# Recognition of a Frankia Carrier Domain by an Antibody Fv

The surface this antibody covers is a largely helical patch on a carrier domain-containing protein from an unclassified Frankia. Leucines, valines and a phenylalanine lie among serine and threonine side chains, and several aspartates add negative charge.

Target: MRSVVREIARIELDGIDRTTTFTDLDLDSLTVVEIATAVEERLGSRMPADVLTDLATIGELESAVRRMAGGPDAVTSPAT

Starting antibody: VH: QVQLVQSGAEVKKPGSSVKVSCKASGGTLKNYDISWVRQAPGQGLEWMGGIRRKFGRTNYAQKFQGRVTITADESSAYMELSSLRSEDTAVYYCATLEHTGLDSFFAYWGQGTLVTVSS VL: DIQMTQSPSTLSASVGDRVTITCRASQNIFAFLAWYQQKPGKAPNLLIYKASTLQTGVPSRFSGSGSGTEFTLTISSLQPDDLATYYCQQDLGYHTFGQGTKVEVK

A model of the two together, with the target as the first chain:
Amino acid sequence: MRSVVREIARIELDGIDRTTTFTDLDLDSLTVVEIATAVEERLGSRMPADVLTDLATIGELESAVRRMAGGPDAVTSPAT
Amino acid sequence: QVQLVQSGAEVKKPGSSVKVSCKASGGTLKNYDISWVRQAPGQGLEWMGGIRRKFGRTNYAQKFQGRVTITADESSAYMELSSLRSEDTAVYYCATLEHTGLDSFFAYWGQGTLVTVSS
Amino acid sequence: DIQMTQSPSTLSASVGDRVTITCRASQNIFAFLAWYQQKPGKAPNLLIYKASTLQTGVPSRFSGSGSGTEFTLTISSLQPDDLATYYCQQDLGYHTFGQGTKVEVK
Repeated sequence: MRSVVREIARIELDGIDRTTTFTDLDLDSLTVVEIATAVEERLGSRMPADVLTDLATIGELESAVRRMAGGPDAVTSPAT
Repeated sequence: QVQLVQSGAEVKKPGSSVKVSCKASGGTLKNYDISWVRQAPGQGLEWMGGIRRKFGRTNYAQKFQGRVTITADESSAYMELSSLRSEDTAVYYCATLEHTGLDSFFAYWGQGTLVTVSS
Repeated sequence: DIQMTQSPSTLSASVGDRVTITCRASQNIFAFLAWYQQKPGKAPNLLIYKASTLQTGVPSRFSGSGSGTEFTLTISSLQPDDLATYYCQQDLGYHTFGQGTKVEVK
């Protein structure tokens, strides 16, 4: 994930807190979607559209990526 | 919840400029991202641009780049459109741009300001 | 540039009818879509954001669905207060509105 963020957004995540919002980093939705899509391709799995639309922070993106690494079927918990 | 009040209607000549203001009723706009959307008579809605209060950053639709300037202070936002033409005759709305995650939407709208461009 | 196309452009319906308005995006916009209602002489009013989430205070007869490139606004039982023009708006790449759908009395 960190390398994809550096490559696409030209931002180094070292020292950036998990609660940092994409707005704090001056990242628009299109750029964040590009990052997520590049991660999807590297992992061979997809992030649900409603999960993607709800991302607001670096920590949330990181958590969503970790769930993708466990496979799409392993992450479909209905518990919010 | 915020109420937005805009400046009054204006009649302008081609080639001039107009500056429309948008103010929070009884409060402040310093925590709100503000966008401007226009609507020509009998036509649809067209986003012009906006200002993000964090960093003071402005974004403009390519169609208006170079003709529109959006600014803000603590209580008000302003949209100035230069080199006016008759096709700029429209109602100009300000609206709050709100965010939920990556999603954004225009939650609260001003009453609109009619700008008429005629010779 | 993400284009938004609404259909129909005009719709005639009676009070009590189920009304369906569709909106098509020129590319995948995931769920980055909002719906607005505009009555004559008034500013637009937010109905739905994130494709299907109702704004606070919006009657439950309004619903939104879809993702990707195809989206639907449904009014389950049209009321007199619902006669208006409806706009979709994508918010993935800046903001683009559909051309509008005018709902008229039959």

All structures and effects here are computed, not measured, with each outcome resting on how a model rates the predicted interface. Numbering is sequential along each chain and follows no antibody convention.

Initially, heavy-chain L102 in CDR-H3 lies against target F22, S29, V32, L52 and L55, while light-chain F30, F32 and L92 gather around target V33. Heavy-chain K54 and R57 and light-chain K50 form salt bridges with target D24, D26 and D54, respectively.

## Light-chain F30Y

With light-chain F30Y, predicted affinity is about the same. The CDR-L1 ring still covers target V33 and L52, and now reaches A49 and hydrogen-bonds to T37. Heavy-chain F55 also meets target D26. These additions bring no clear benefit, and the starting design stays.

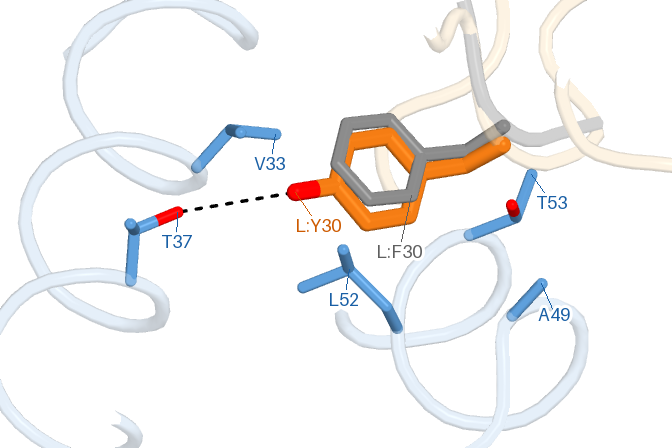
Light-chain F30Y, with the old side chain gray, the new one orange and target V33, T37, A49, L52 and T53 blue. Each close-up shows one of several predicted models, with close polar atoms joined by dashes; the text follows the consensus of the predictions, so the two can differ.

## Heavy-chain R52S and L102P

Checked in silico, heavy-chain R52S with L102P looks like a major downgrade. R52 only grazes target T23, but L102 combines hydrophobic packing with backbone hydrogen bonds to target S29, T53 and L55. The mutant cannot be placed reliably. Proline lacks a backbone NH and could disrupt that bonding, although neither substitution is isolated.

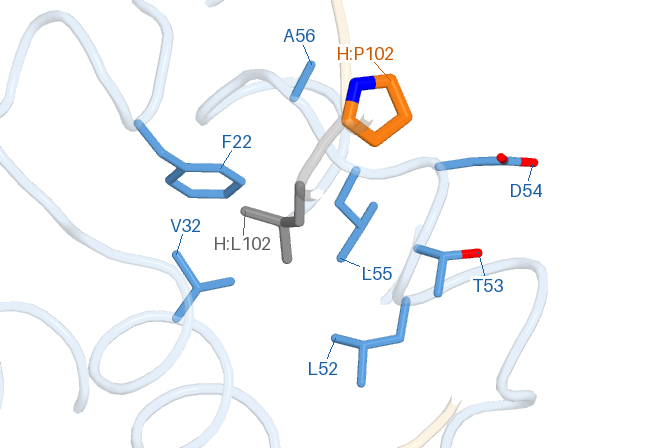
Heavy-chain L102P beside target F22, V32, L52, T53 and L55.

## Heavy-chain R52Y and K54P

Given heavy-chain R52Y and K54P, the model expects greatly diminished binding. No dependable complex emerges. Proline cannot reproduce the lysine's salt bridge to target D24 and may distort CDR-H2, but the tyrosine could also contribute.

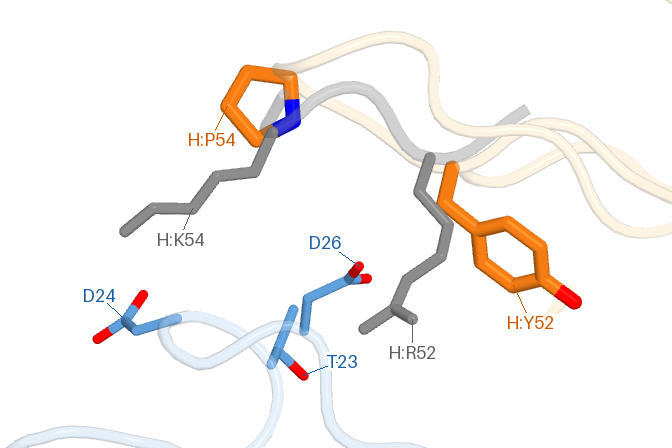
Heavy-chain R52Y and K54P with target T23, D24 and D26.

## Light-chain L92A

In predicted binding, the light-chain L92A mutant is impaired. This CDR-L3 leucine rests on target S29, L30 and V33, and with alanine the antibody's position becomes uncertain. A methyl group is probably too short to cover that stretch of helix.

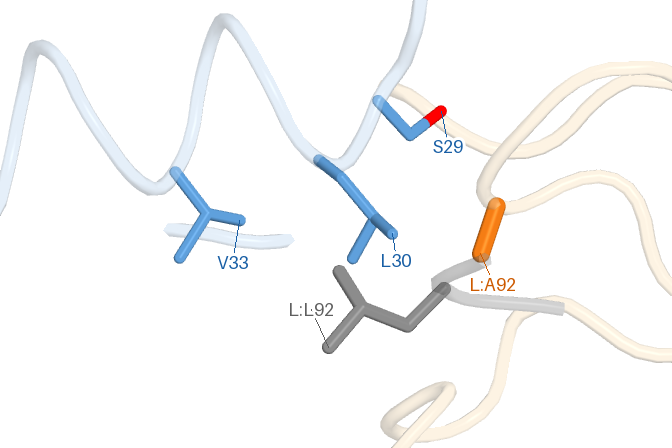
Light-chain L92A facing target S29, L30 and V33.

## Heavy-chain L102E and light-chain F30S

With heavy-chain L102E and light-chain F30S, predicted affinity falls sharply. Both original side chains touch target L52 and its hydrophobic neighbours, and the mutant finds no convincing orientation. Burying a carboxylate and losing a nonpolar ring are both plausible costs, which this pair cannot separate.

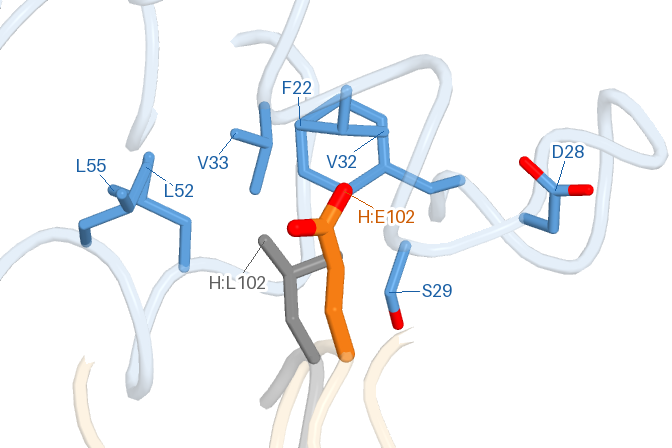
Heavy-chain L102E, laid onto the earlier design's pose, with target F22, S29, V32, L52 and L55.

## Light-chain F30I

In silico, light-chain F30I looks like an upgrade. Isoleucine keeps the contacts with target V33 and L52 and adds A49. Tyrosine also reaches A49 without benefit, so the gain may reflect the fit of a compact, branched side chain. This mutant becomes the best design so far.

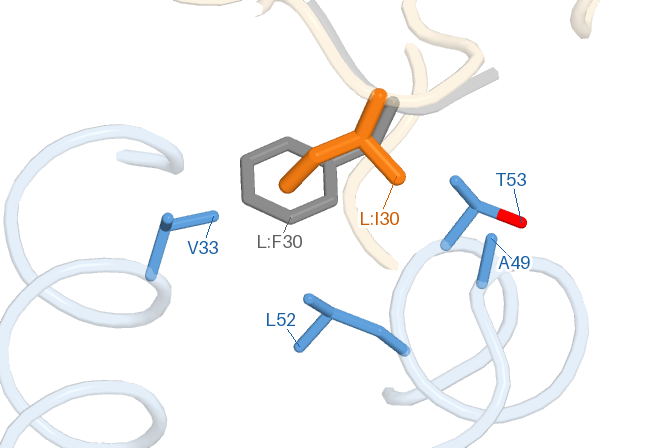
Light-chain F30I among target V33, A49, L52 and T53.

## Heavy-chain G101P

Given heavy-chain G101P, the model expects diminished binding. Glycine only skims target T53 through A56, whereas proline presses against L55 and A56, and the light chain gains contacts with target S29. However, heavy-chain L102 loses its packing against target L52 and its backbone hydrogen bonds to S29 and T53. The rigid ring seems to unseat its neighbour, so glycine stays.

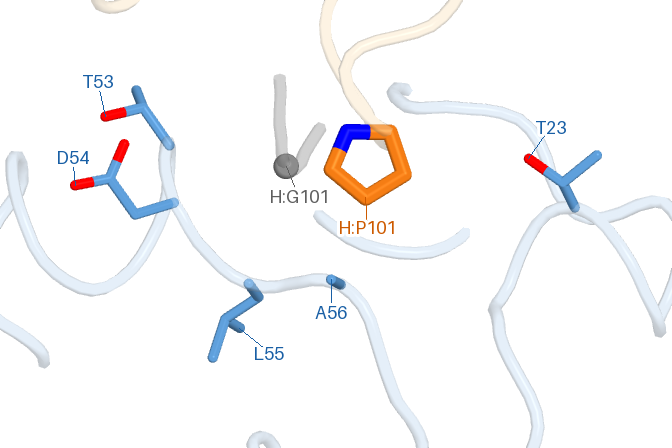
Heavy-chain G101P near target T53, D54, L55 and A56.

## Heavy-chain L102Y

Modelled binding of the heavy-chain L102Y mutant is severely impaired. Leucine nestles among target F22, V32, L52 and L55, while tyrosine yields no trustworthy arrangement. The site probably cannot accommodate a larger, flat side chain with a polar tip.

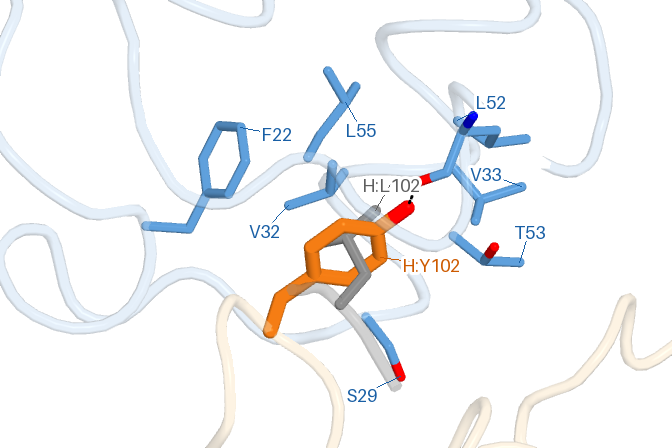
Heavy-chain L102Y with target F22, V32, L52 and L55.

## Light-chain F32W

Light-chain F32W greatly worsens predicted affinity. Phenylalanine spans target V33 and T53, and with tryptophan the model cannot settle on a complex. The double ring may be too bulky for this space.

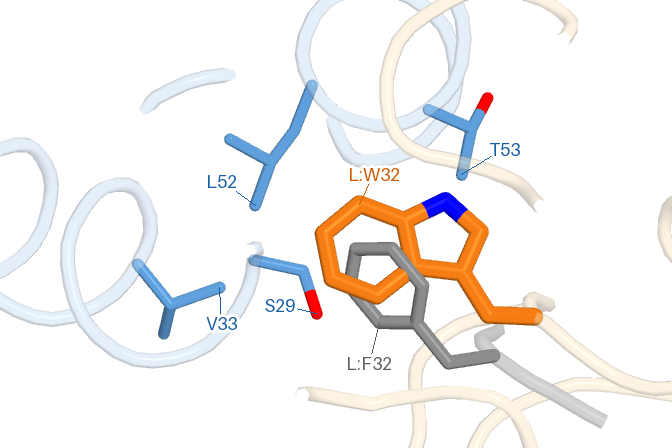
Light-chain F32W beside target S29, V33, L52 and T53.

## Heavy-chain T100H

Checked computationally, heavy-chain T100H looks about neutral. Threonine and histidine both merely brush target T53, suggesting that this side chain contributes little to recognition. The substitution is not kept.

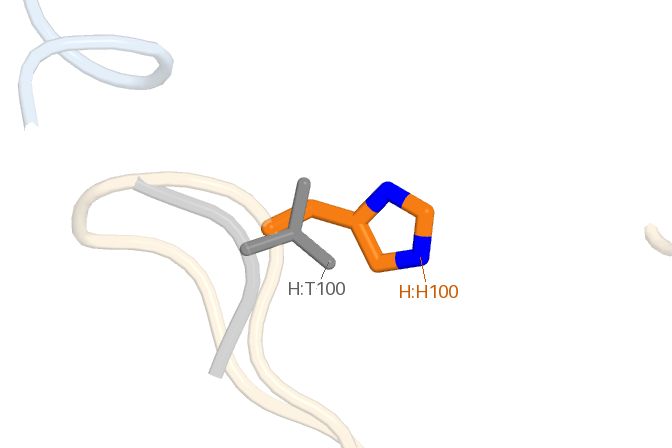
Heavy-chain T100H, with no target residue close enough to be drawn.

## Heavy-chain D103I

Given heavy-chain D103I, the model expects greatly improved binding. In the best design so far, the aspartate makes only glancing contact with target T53. Isoleucine packs against that threonine, and heavy-chain L102 now does too. Light-chain F32 gains target S29, while light-chain I30 loses target A49.

A nonpolar partner plausibly suits threonine's methyl group, and removing a negative charge may help on this acidic surface. D103I is carried forward with light-chain F30I.

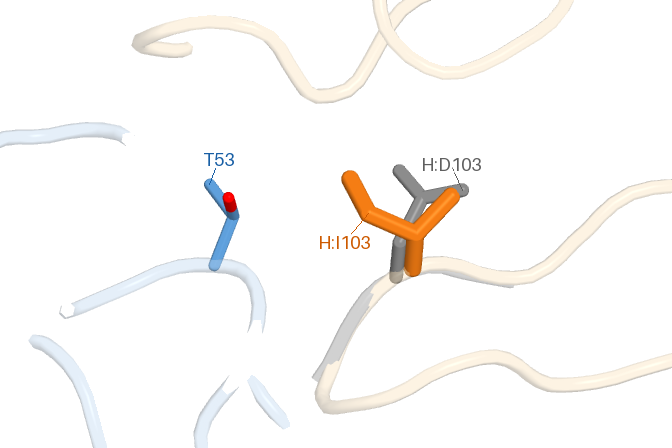
Heavy-chain D103I next to target T53.

## Heavy-chain R52D and F55Y

In predicted binding, the mutant combining heavy-chain R52D and F55Y is improved. Beforehand, R52 leans on target T23 and F55 has no persistent partner. Afterward, D52 makes no lasting contact, while Y55 covers target T23 and D24 and hydrogen-bonds to D24. Heavy-chain R57 adds a hydrogen bond to the target T23 backbone.

A hydroxyl donor suits a carboxylate, but neither substitution can claim the gain alone. Both enter the best design so far.

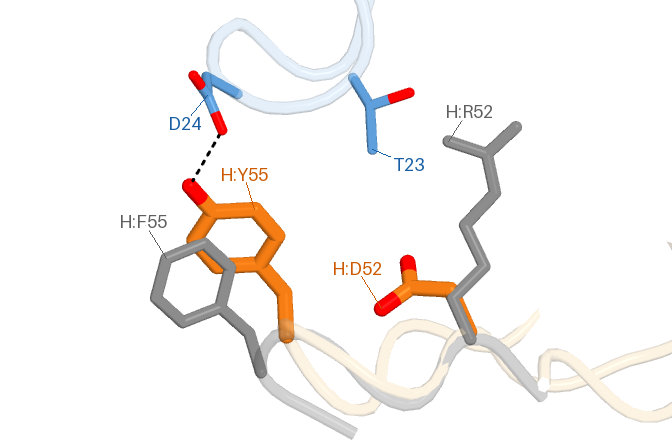
Heavy-chain R52D and F55Y with target T23 and D24.

## Light-chain F32Y

With light-chain F32Y, predicted affinity drops steeply. Phenylalanine now sits against target S29, V33 and T53, and adding just a hydroxyl leaves the binding mode unresolved. Together with the tryptophan result, this suggests little room for extra bulk or polarity.

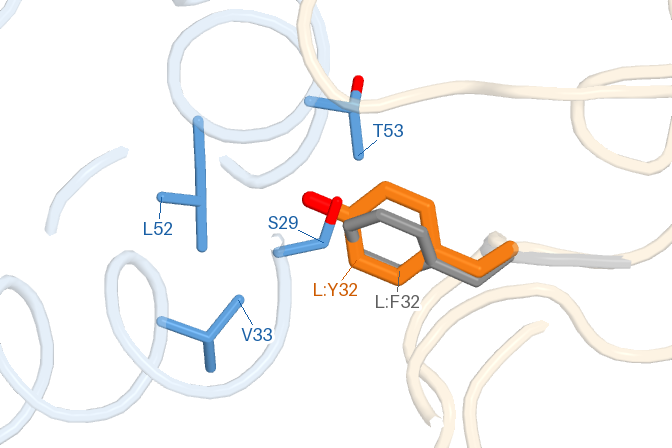
Light-chain F32Y, laid onto the earlier design's pose, with target S29, V33, L52 and T53.

## Light-chain D91E

In silico, light-chain D91E looks like a downgrade. Aspartate lightly touches target S29, whereas glutamate holds no stable contact. Light-chain F32 also loses target S29, and heavy-chain Y55 loses target T23. Since charge is unchanged, the extra length may disturb the loops indirectly, though the contacts do not show how.

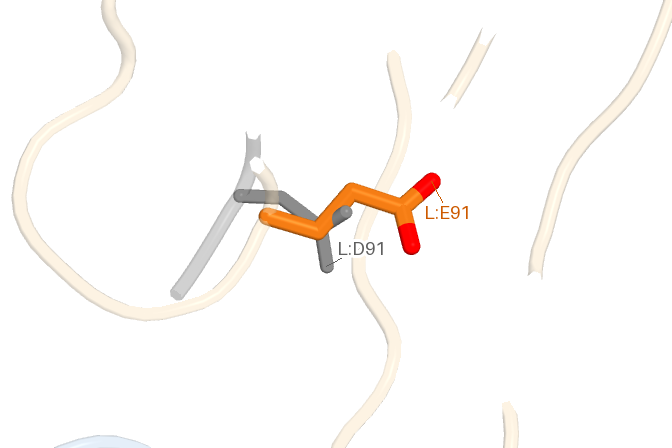
Light-chain D91E, with no target residue within drawing range.

## Light-chain L92D

Given light-chain L92D, the model expects far weaker binding. The leucine's packing against target S29, L30 and V33 disappears, and the antibody adopts a different pose. There the aspartate forms salt bridges with target R18 and R66 and a hydrogen bond to S63. The original patch probably disfavors a charge, and the new polar contacts do not compensate.

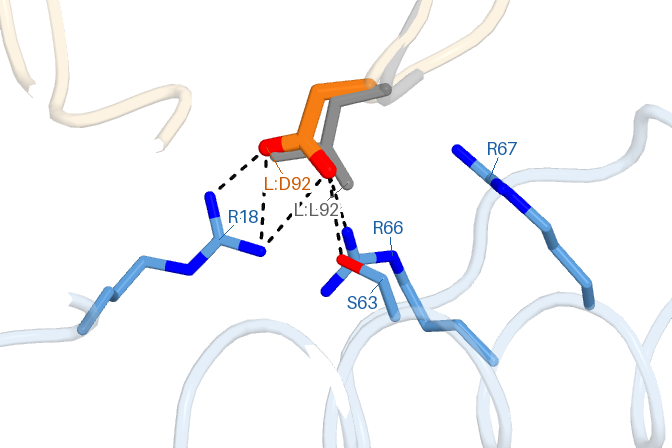
Light-chain L92D, with the old binder laid onto the new pose, near target R18, S63, R66 and R67.

## Light-chain I30L and F32P

Computed binding of the mutant with light-chain I30L and F32P is badly impaired. Both original residues contact target V33, with F32 also covering target S29 and T53, and no credible complex forms without them. The earlier sensitivity of position 32 points toward proline, but a cost from leucine cannot be excluded.

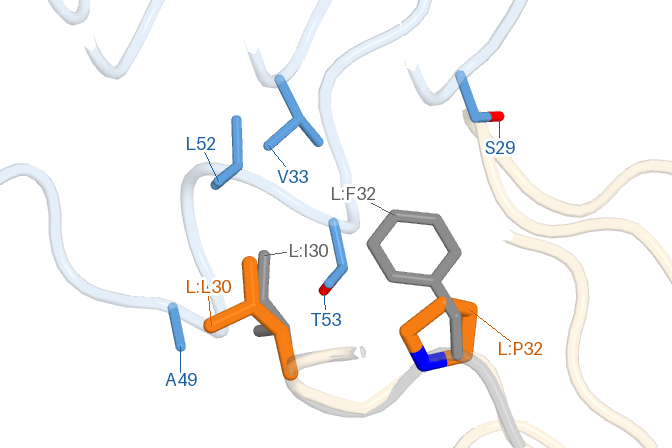
Light-chain I30L and F32P, laid onto the earlier design's pose, with target S29, V33, A49, L52 and T53.

## Heavy-chain L102Y in the updated background

Introduced into the best design so far, heavy-chain L102Y again lowers predicted affinity drastically. Leucine here contacts target F22, S29, V32, L52 and T53, and the tyrosine mutant once more lacks a well-defined placement. The intervening substitutions apparently do not make room for the ring.

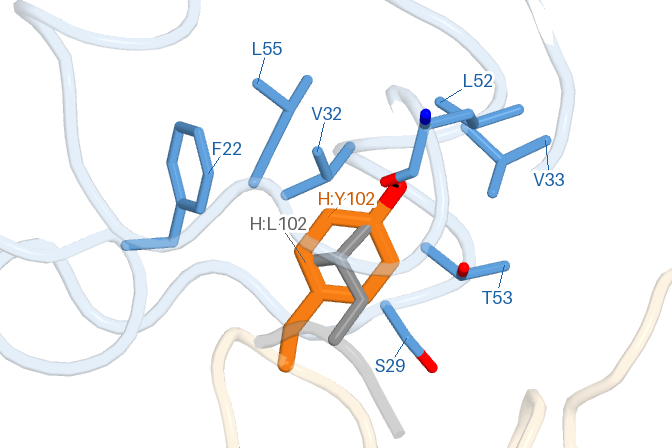
Heavy-chain L102Y among target F22, S29, V32, L52 and T53.

## The resulting antibody

The best design overall carries light-chain F30I and heavy-chain R52D, F55Y and D103I. Its predicted binding is far better than that of the starting antibody, and its interface is modelled with confidence.

Final antibody: VH: QVQLVQSGAEVKKPGSSVKVSCKASGGTLKNYDISWVRQAPGQGLEWMGGIDRKYGRTNYAQKFQGRVTITADESSAYMELSSLRSEDTAVYYCATLEHTGLISFFAYWGQGTLVTVSS VL: DIQMTQSPSTLSASVGDRVTITCRASQNIIAFLAWYQQKPGKAPNLLIYKASTLQTGVPSRFSGSGSGTEFTLTISSLQPDDLATYYCQQDLGYHTFGQGTKVEVK

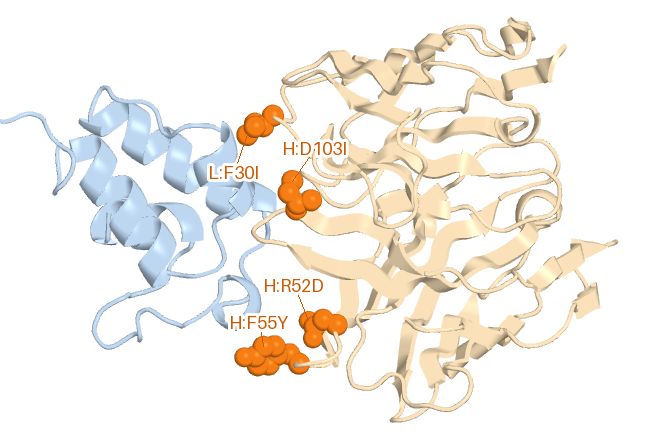
The whole final complex, with the target pale blue, the antibody pale orange and side chains that differ from the start as orange spheres.

## What this target wants from a binder

The predictions favor a closely fitted hydrophobic centre. Heavy-chain 102 calls for leucine against target F22, V32 and L52, with its backbone free to bond to target S29, T53 and L55. Around target V33, they favor isoleucine at light-chain 30, phenylalanine at 32 and leucine at 92. Facing target T53, nonpolar isoleucine at heavy-chain 103 is strongly preferred to aspartate.

Around that centre, the favored design meets target D24, D26 and D54 with positive charges from heavy-chain K54, heavy-chain R57 and light-chain K50, though none is tested alone. Heavy-chain Y55, introduced together with D52, adds a hydrogen bond to target D24.

The predictions argue against tyrosine at heavy-chain 102, larger aromatics at light-chain 32, a short or acidic residue at light-chain 92, and a longer acid at light-chain 91. Every mutant that introduces proline also fares worse, although only heavy-chain G101P isolates the effect. New contacts appear most useful when they leave the central packing and backbone hydrogen bonds intact.